A lone tryptophan sits among the loop residues of the site examined here, on a cupin domain-containing protein from Phyllobacteriaceae. A nanobody was varied against this target, with each design compared with the best so far, termed the reference. All structures and binding outcomes came from computation, not experiment.

Target sequence: MPMILSRSDQKPSPGGTVLFEGGEHGAPVSLFLIDTAKGEGPGLHRHPYPEMWVIHEGAARFVVGDDEHIAGPGDLVLVEACIWHGFKSIGDVRLKATCIHSNGCVIQEFKANLQD

Starting nanobody: QVQLQESGGGLVQAGGSLRLSCAASGRPISGYAMGWFRQAPGKEREFVAAISWSGRITNYADSVKGRFTISRDNAKNTVYLQMNSLKPEDTAVYYCAADTLSPYSEDYDYWGQGTQVTVSS

Backbone model:
């Protein structure tokens, strides 16, 4: 029997984003189902593994290192391991995207939380 | 949450110089893009200068390029705006702002209360 996690059983953050850590179920990946209001998004953070995005709806401004890019529906975004990055929803509608972390659990470090 | 406090404003003669400081508290500014904006009486707030989290990228309004320099000192948790060759048109309240992501953000996340700069002819 496959595991099916119905939408009604998913537990979104206050902002609407759902996290699924596949490691708890034997899968080597984790997912963020992004649902982010205009102007919202995390500040700079990084992971010891790469992440890949599929943009479904809306638009995002990504900061990756010192570079900025705008991504919209159908775009794929790859962020390499250990690079400081973040995004903000900038479109007229909510940003909806899937962010895939190549690890069974999420490991992240936020720059604003670091001393010095 | 980061709190921002500007200082260094005042009255200066045209052609003179002034350095504004923006002291941050609550959080280190090392994770933030920082910017300066200004608002003259009866006008909309306008962009002046911004600097990326790393300090490697700076951006300036055309009206101040070559005269103003933004810099950051993360150890002092402070951002500066060096203003040279001041003109009466530079008269405004100057605001420091911080953004969690980008110096190109259209709406910065945190704002100071502003400091008055008056340039006499």
């Amino acid at each position: 029997m496959p595991m099916i996690l119905s939408r009604s059983d998913q537990k979104p953050s206050p902002g609407g984003t759902v996290l699924f850590e596949g490691g708890e179920h034997g899968a080597p990946v984790s997912l963020f189902l992004i649902d982010t209001a205009k102007g919202e998004g995390p500040g700079l953070h990084r992971h010891p593994y790469p992440e890949m995005w599929v943009i479904h709806e809306g638009a995002a401004r990504f900061v990756v290192g010192d570079d900025e890019h705008i991504a919209g529906p159908g775009d794929l975004v790859l962020v390499e391991a250990c690079i400081w990055h973040g995004f903000k929803s900038i479109g007229d509608v909510r940003l909806k995207a899937t962010c895939i972390h190549s690890n069974g659990c999420v490991i992240q470090e936020f720059k604003a939380n670091l001393q010095d | 949450q980061v709190q921002l406090q500007e200082s260094g404003g005042g009255l200066v003669q045209a052609g003179g110089s002034l350095r504004l400081s923006c002291a941050a508290s609550g959080r280190p500014i090392s994770g933030y893009a920082m910017g300066w904006f200004r608002q003259a009486p009866g006008k909309e707030r306008e962009f002046v200068a911004a600097i990326s989290w790393s300090g490697r990228i700076t951006n300036y309004a055309d009206s101040v390029k070559g005269r103003f320099t933004i810099s950051r000192d993360n150890a002092k948790n402070t951002v500066y705006l060096q203003m040279n060759s001041l003109k009466p048109e530079d008269t405004a309240v100057y605001y420091c702002a911080a953004d969690t992501l980008s110096p190109y953000s259209e709406d910065y996340d945190y704002w100071g209360q502003g400091t008055q700069v008056t340039v006499s002819s």

Numbering runs sequentially along each chain rather than by an antibody scheme.

## Design 1: position 109

Tyrosine was put in place of Asp109 in CDR3 of the starting nanobody, which had no reliable pose from which to read contacts. The design ranked lower and was dropped. It also lacked a reliable pose, leaving the result structurally unexplained.

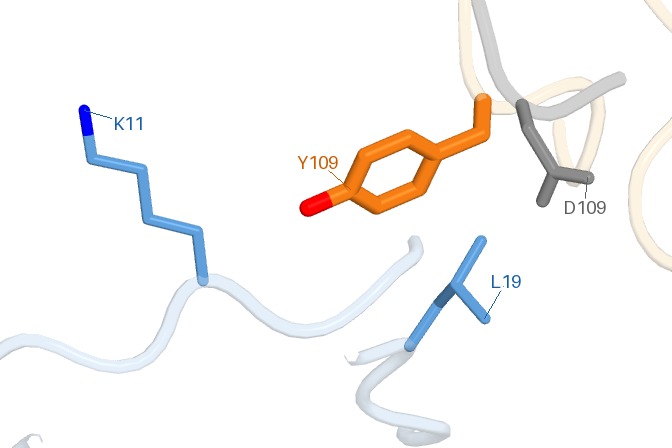
Tyrosine (orange) in place of Asp109 (gray), with the old binder laid onto the new pose near target Lys11 and Leu19 (blue). Throughout, dashed lines are the polar contacts of just the one model drawn; a bond that most other predictions lack is treated as absent in the text.

## Design 2: position 28

Alanine was tried in place of Pro28 in CDR1, again without dependable starting contacts. This design was superior by the score and became the reference. Ala28 packed against target Gln115 in a now credible pose, though that contact alone hardly explained the improvement.

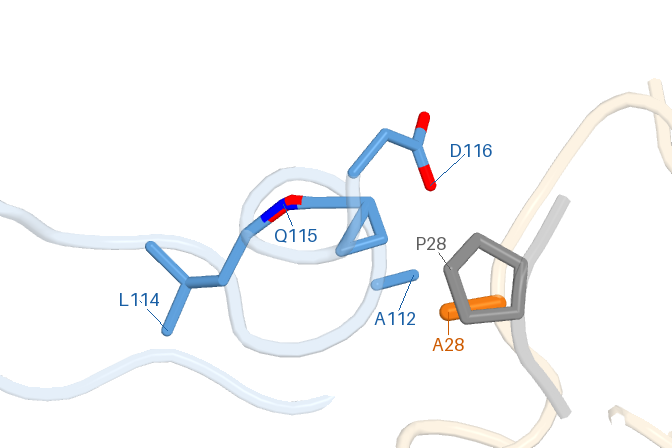
Alanine in place of Pro28, with target Ala112, Leu114, Gln115 and Asp116.

## Design 3: position 30

Threonine went in place of CDR1 Ser30, which grazed target Lys111. The design ranked lower and was discarded. Thr30 packed on Lys111, but binder Leu101 lost its packing on target Arg61, so the added methyl group may have shifted the overall fit.

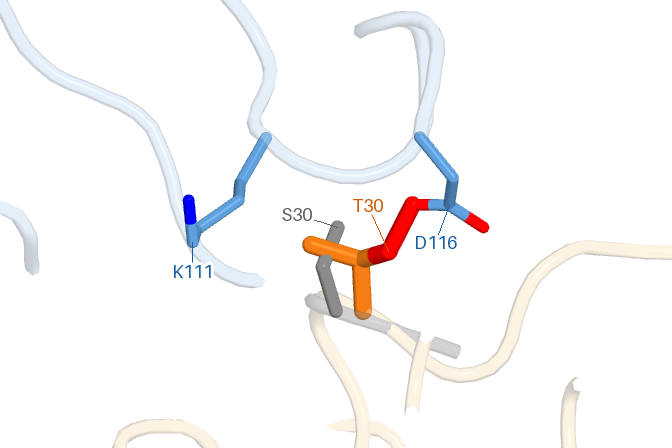
Threonine in place of Ser30, with target Lys111 and Asp116.

## Design 4: position 100

Aspartate was introduced in place of CDR3 Thr100, a hydrogen-bond partner of target Lys88. The substitution was predicted to weaken binding and was not kept. Asp100 formed a salt bridge with Lys88 and packed on target Gly43, but binder Asp99 and Asp109 lost their own bridges to that lysine. Binder Leu101 also moved from target Arg61 toward Gly43 and Leu44. The extra carboxylate probably competed for a charge that was already well paired.

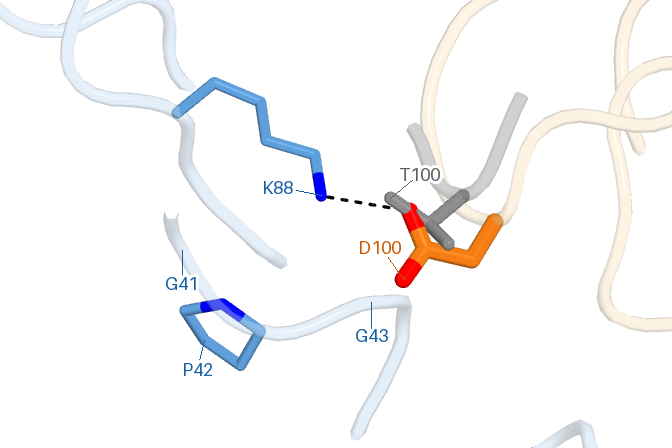
Aspartate in place of Thr100, with target Gly41, Pro42, Gly43 and Lys88.

## Design 5: position 57

Valine stood in place of CDR2 Ile57, which packed on target Asp66. The result was inferior by the score, and isoleucine stayed. Val57 still reached Asp66, but binder Arg27 lost its hydrogen bond to target Asn113, and binder Leu101 left target Arg61. These remote losses suggested a shifted pose.

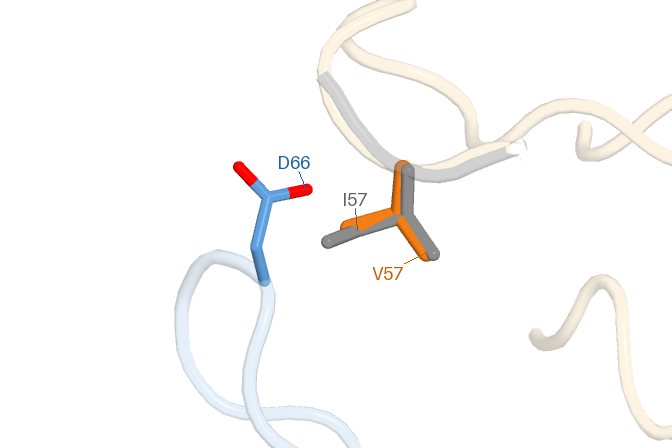
Valine in place of Ile57, with target Asp66.

## Design 6: position 99

Glutamate was put in place of CDR3 Asp99, which formed a salt bridge with target Lys88. The design ranked far lower and was abandoned. No trustworthy pose remained. Because the charge was unchanged, the additional methylene probably spoiled the geometry of the bridge or of the loop.

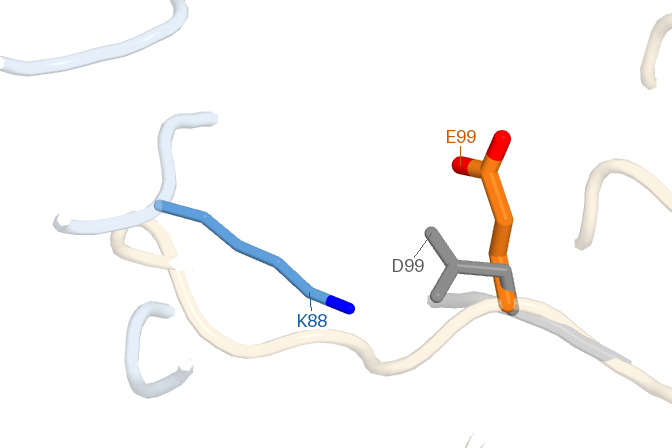
Glutamate in place of Asp99, laid onto the earlier pose beside target Lys88.

## Design 7: position 31

Alanine was tried in place of CDR1 Gly31, which lightly touched target Leu44, Lys111 and Ala112. Binding was predicted to strengthen, and this became the reference. Ala31 packed on the helical Lys111 and Ala112, while binder Tyr32 gave up its contact with Ala112. The methyl group likely filled a small gap and may have steadied the loop.

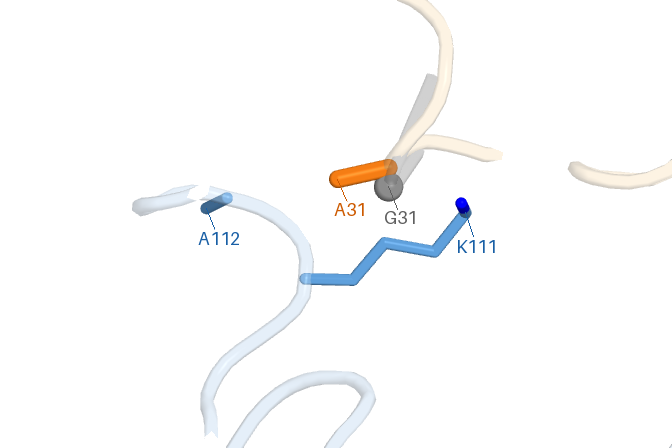
Alanine in place of Gly31, with target Lys111 and Ala112.

## Design 8: position 102

Asparagine went in place of CDR3 Ser102, which hydrogen-bonded to target Glu68. Far inferior by the score, the design was set aside. Its pose was unreliable. Asparagine can also donate hydrogen bonds, so its greater size or different reach was the likelier problem.

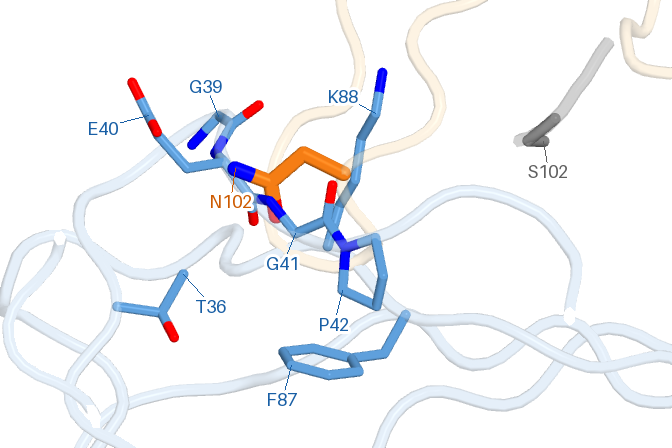
Asparagine in place of Ser102, laid onto the earlier pose with target residues including Pro42, Phe87 and Lys88.

## Design 9: position 107

Glutamate was introduced in place of CDR3 Asp107, which had no persistent contact with the target. The ranking was essentially unchanged, and the reference stood. Glu107 made no lasting contact either, which probably explained why lengthening this acid was tolerated.

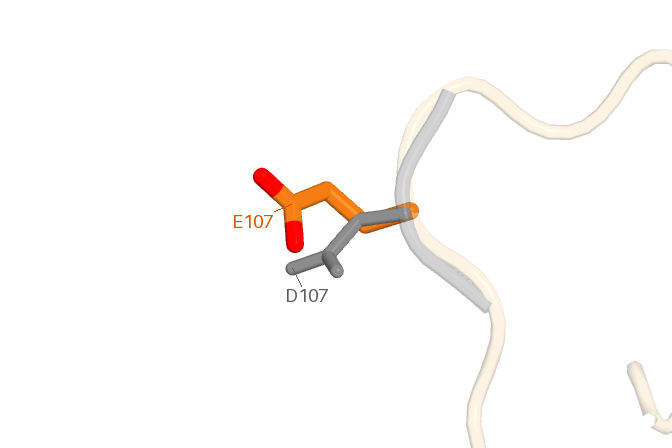
Glutamate in place of Asp107, with no target residue close enough to draw.

## Design 10: position 28

Proline, the original residue, was put in place of Ala28, which by then only brushed target Asp116. The design ranked higher and became the reference, undoing the earlier substitution while keeping Ala31. Pro28 and binder Arg27 both gained packing on target Ala112. The preference at position 28 thus seemed to depend on context: with Ala31 present, the rigid ring may have helped seat CDR1 against the helix.

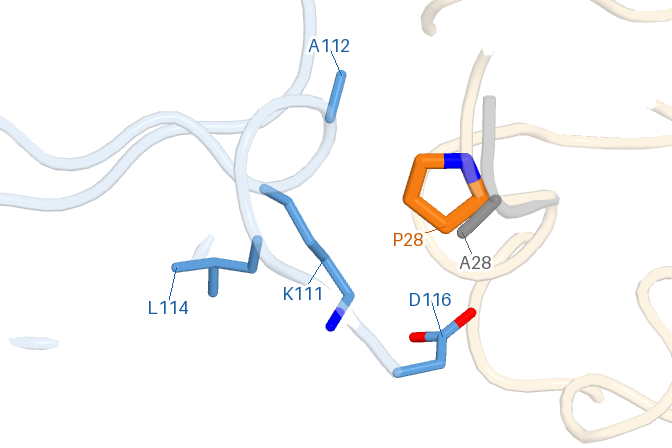
Proline in place of Ala28, with target Lys111, Ala112, Leu114 and Asp116.

## Design 11: position 52

Asparagine was tried in place of CDR2 Ser52, which made only marginal contact with target Asp66. The substitution was predicted to strengthen binding and was carried forward. Asn52 hydrogen-bonded to Asp66, although binder Ser30 lost a hydrogen bond to target Asp116. The longer side chain apparently brought a donor within reach of the carboxylate.

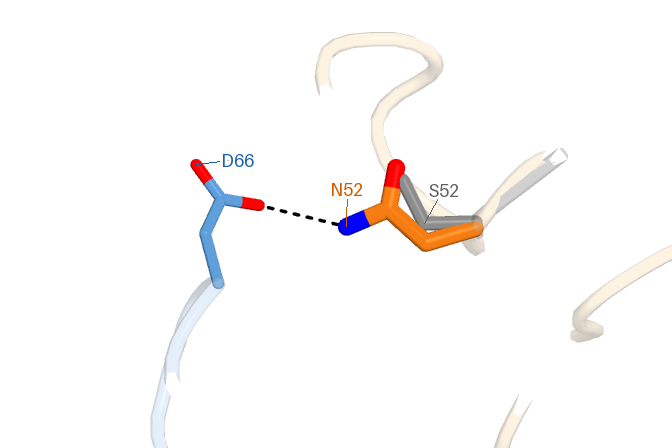
Asparagine in place of Ser52, with target Asp66.

## Design 12: position 101

Glutamate went in place of CDR3 Leu101, which packed on the target's strand residues Val63, Gly86, Phe87 and Lys88. The design ranked far below the reference and was dropped. No dependable pose was found. A polar, charged group was probably costly to bury against this largely nonpolar patch.

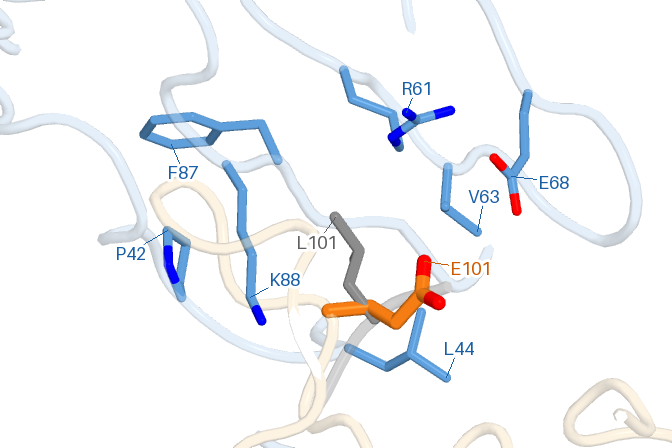
Glutamate in place of Leu101, laid onto the earlier pose with target residues including Val63, Phe87 and Lys88.

## Design 13: position 103

Isoleucine stood in place of CDR3 Pro103, which skimmed target Glu68. The two designs were about level by the score, so proline remained. Ile103 made a backbone hydrogen bond to Glu68, plausibly through the amide hydrogen that proline lacks. Binder Ile57 gained packing on target Asp66, but binder Pro28 lost target Ala112, and these changes may have cancelled out.

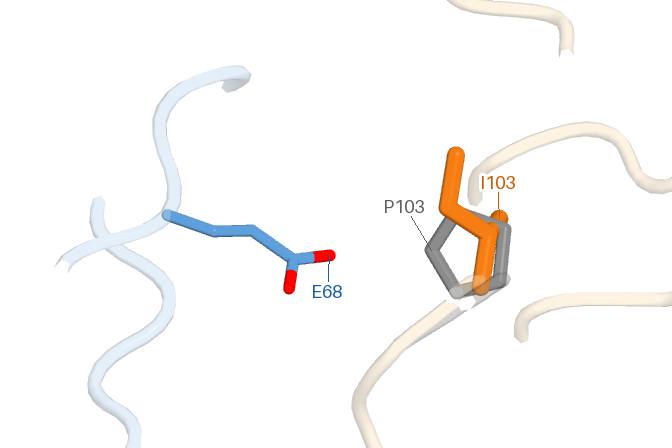
Isoleucine in place of Pro103, with target Glu68.

## Design 14: position 28

Leucine was put in place of Pro28, which packed on target Ala112. This design was inferior by the score and was not retained. Leu28 packed on target Gln115 instead, and binder Arg27 lost its hydrogen bond to target Asn113. With Ala31 present, leucine, like alanine, seemed less able than proline to hold CDR1 against the helix.

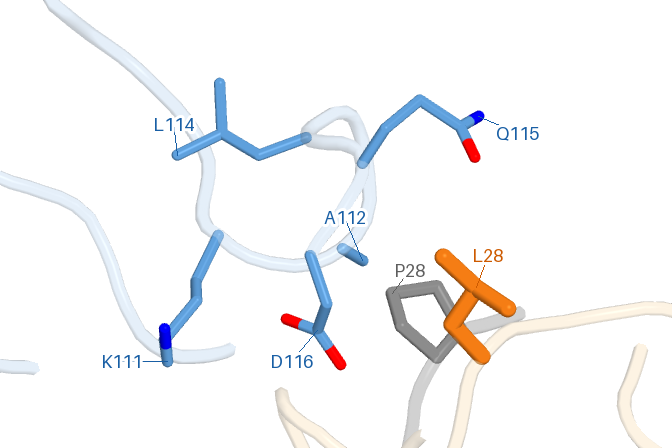
Leucine in place of Pro28, with target residues including Ala112 and Gln115.

## Design 15: position 52

Leucine was introduced in place of Asn52, the CDR2 residue hydrogen-bonded to target Asp66. Predicted binding weakened sharply, and asparagine was kept. The pose became uncertain. Leucine resembles asparagine in size but, unlike asparagine or serine, has no side-chain donor, so it probably crowded the carboxylate without satisfying it.

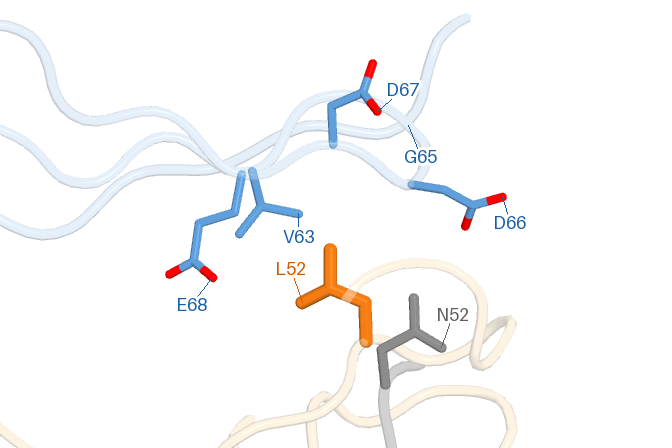
Leucine in place of Asn52, with target Val63, Gly65, Asp66, Asp67 and Glu68.

## Design 16: position 101

Glutamine was tried in place of Leu101, which rested on target Val63, Gly86, Phe87 and Lys88. The design ranked far lower and was discarded. As with glutamate, no credible pose emerged. Since glutamine is neutral, the loss of hydrophobic packing explained both results better than charge alone.

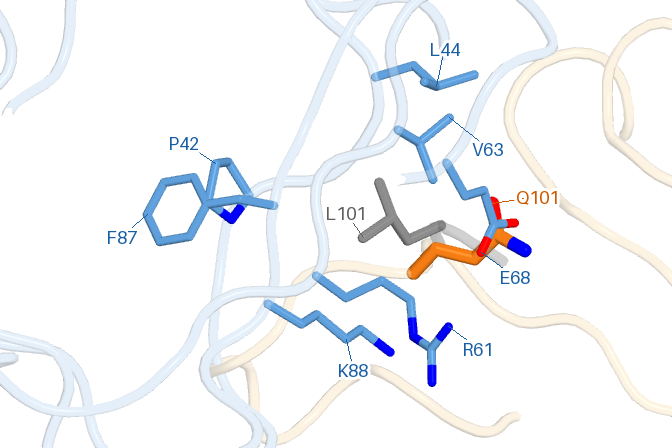
Glutamine in place of Leu101, laid onto the earlier pose with target residues including Val63, Phe87 and Lys88.

## The resulting nanobody

Design 11 was the best overall. It carried alanine in place of Gly31 and asparagine in place of Ser52, ranked far higher than the start, and had a confidently predicted interface.

Final sequence: QVQLQESGGGLVQAGGSLRLSCAASGRPISAYAMGWFRQAPGKEREFVAAINWSGRITNYADSVKGRFTISRDNAKNTVYLQMNSLKPEDTAVYYCAADTLSPYSEDYDYWGQGTQVTVSS

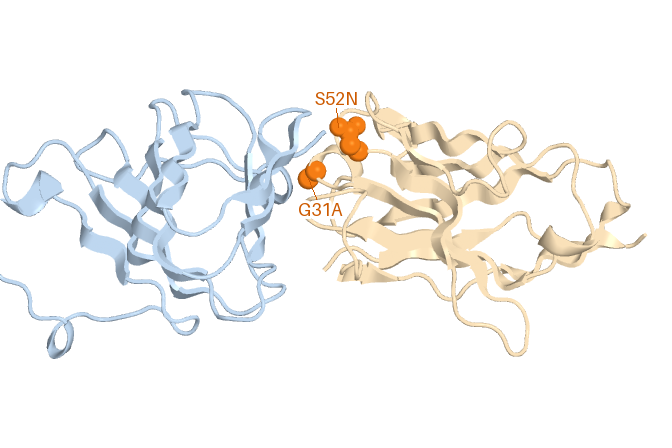
The final complex, with the target pale blue, the binder pale orange and the side chains that differ from the start as orange spheres.

## What the target wanted

In CDR3, the predictions favored hydrophobic leucine at position 101, against target Val63 and Phe87, with short polar residues around it. Binder Asp99 and Asp109 formed salt bridges with target Lys88, and neutral Thr100 hydrogen-bonded to it. Binder Ser102 hydrogen-bonded to target Glu68, on which binder Tyr104 packed.

In CDR2, they favored hydrogen-bond donors around target Asp66, supplied by binder Asn52, Ser54 and the salt-bridging Arg56. Binder Trp53, never varied, packed on target Leu44, Gly65, Trp84 and Lys111. In CDR1, compact Ala31 and, alongside it, rigid Pro28 suited the helix at target Lys111 and Ala112, while binder Arg27 hydrogen-bonded to target Asn113.

The predictions most strongly disfavored polar residues at binder position 101, leucine at 52, and longer side chains at 99 or 102. They also counted against another acid at 100, threonine at 30 and valine at 57, all of which kept or gained local contacts while losing others elsewhere.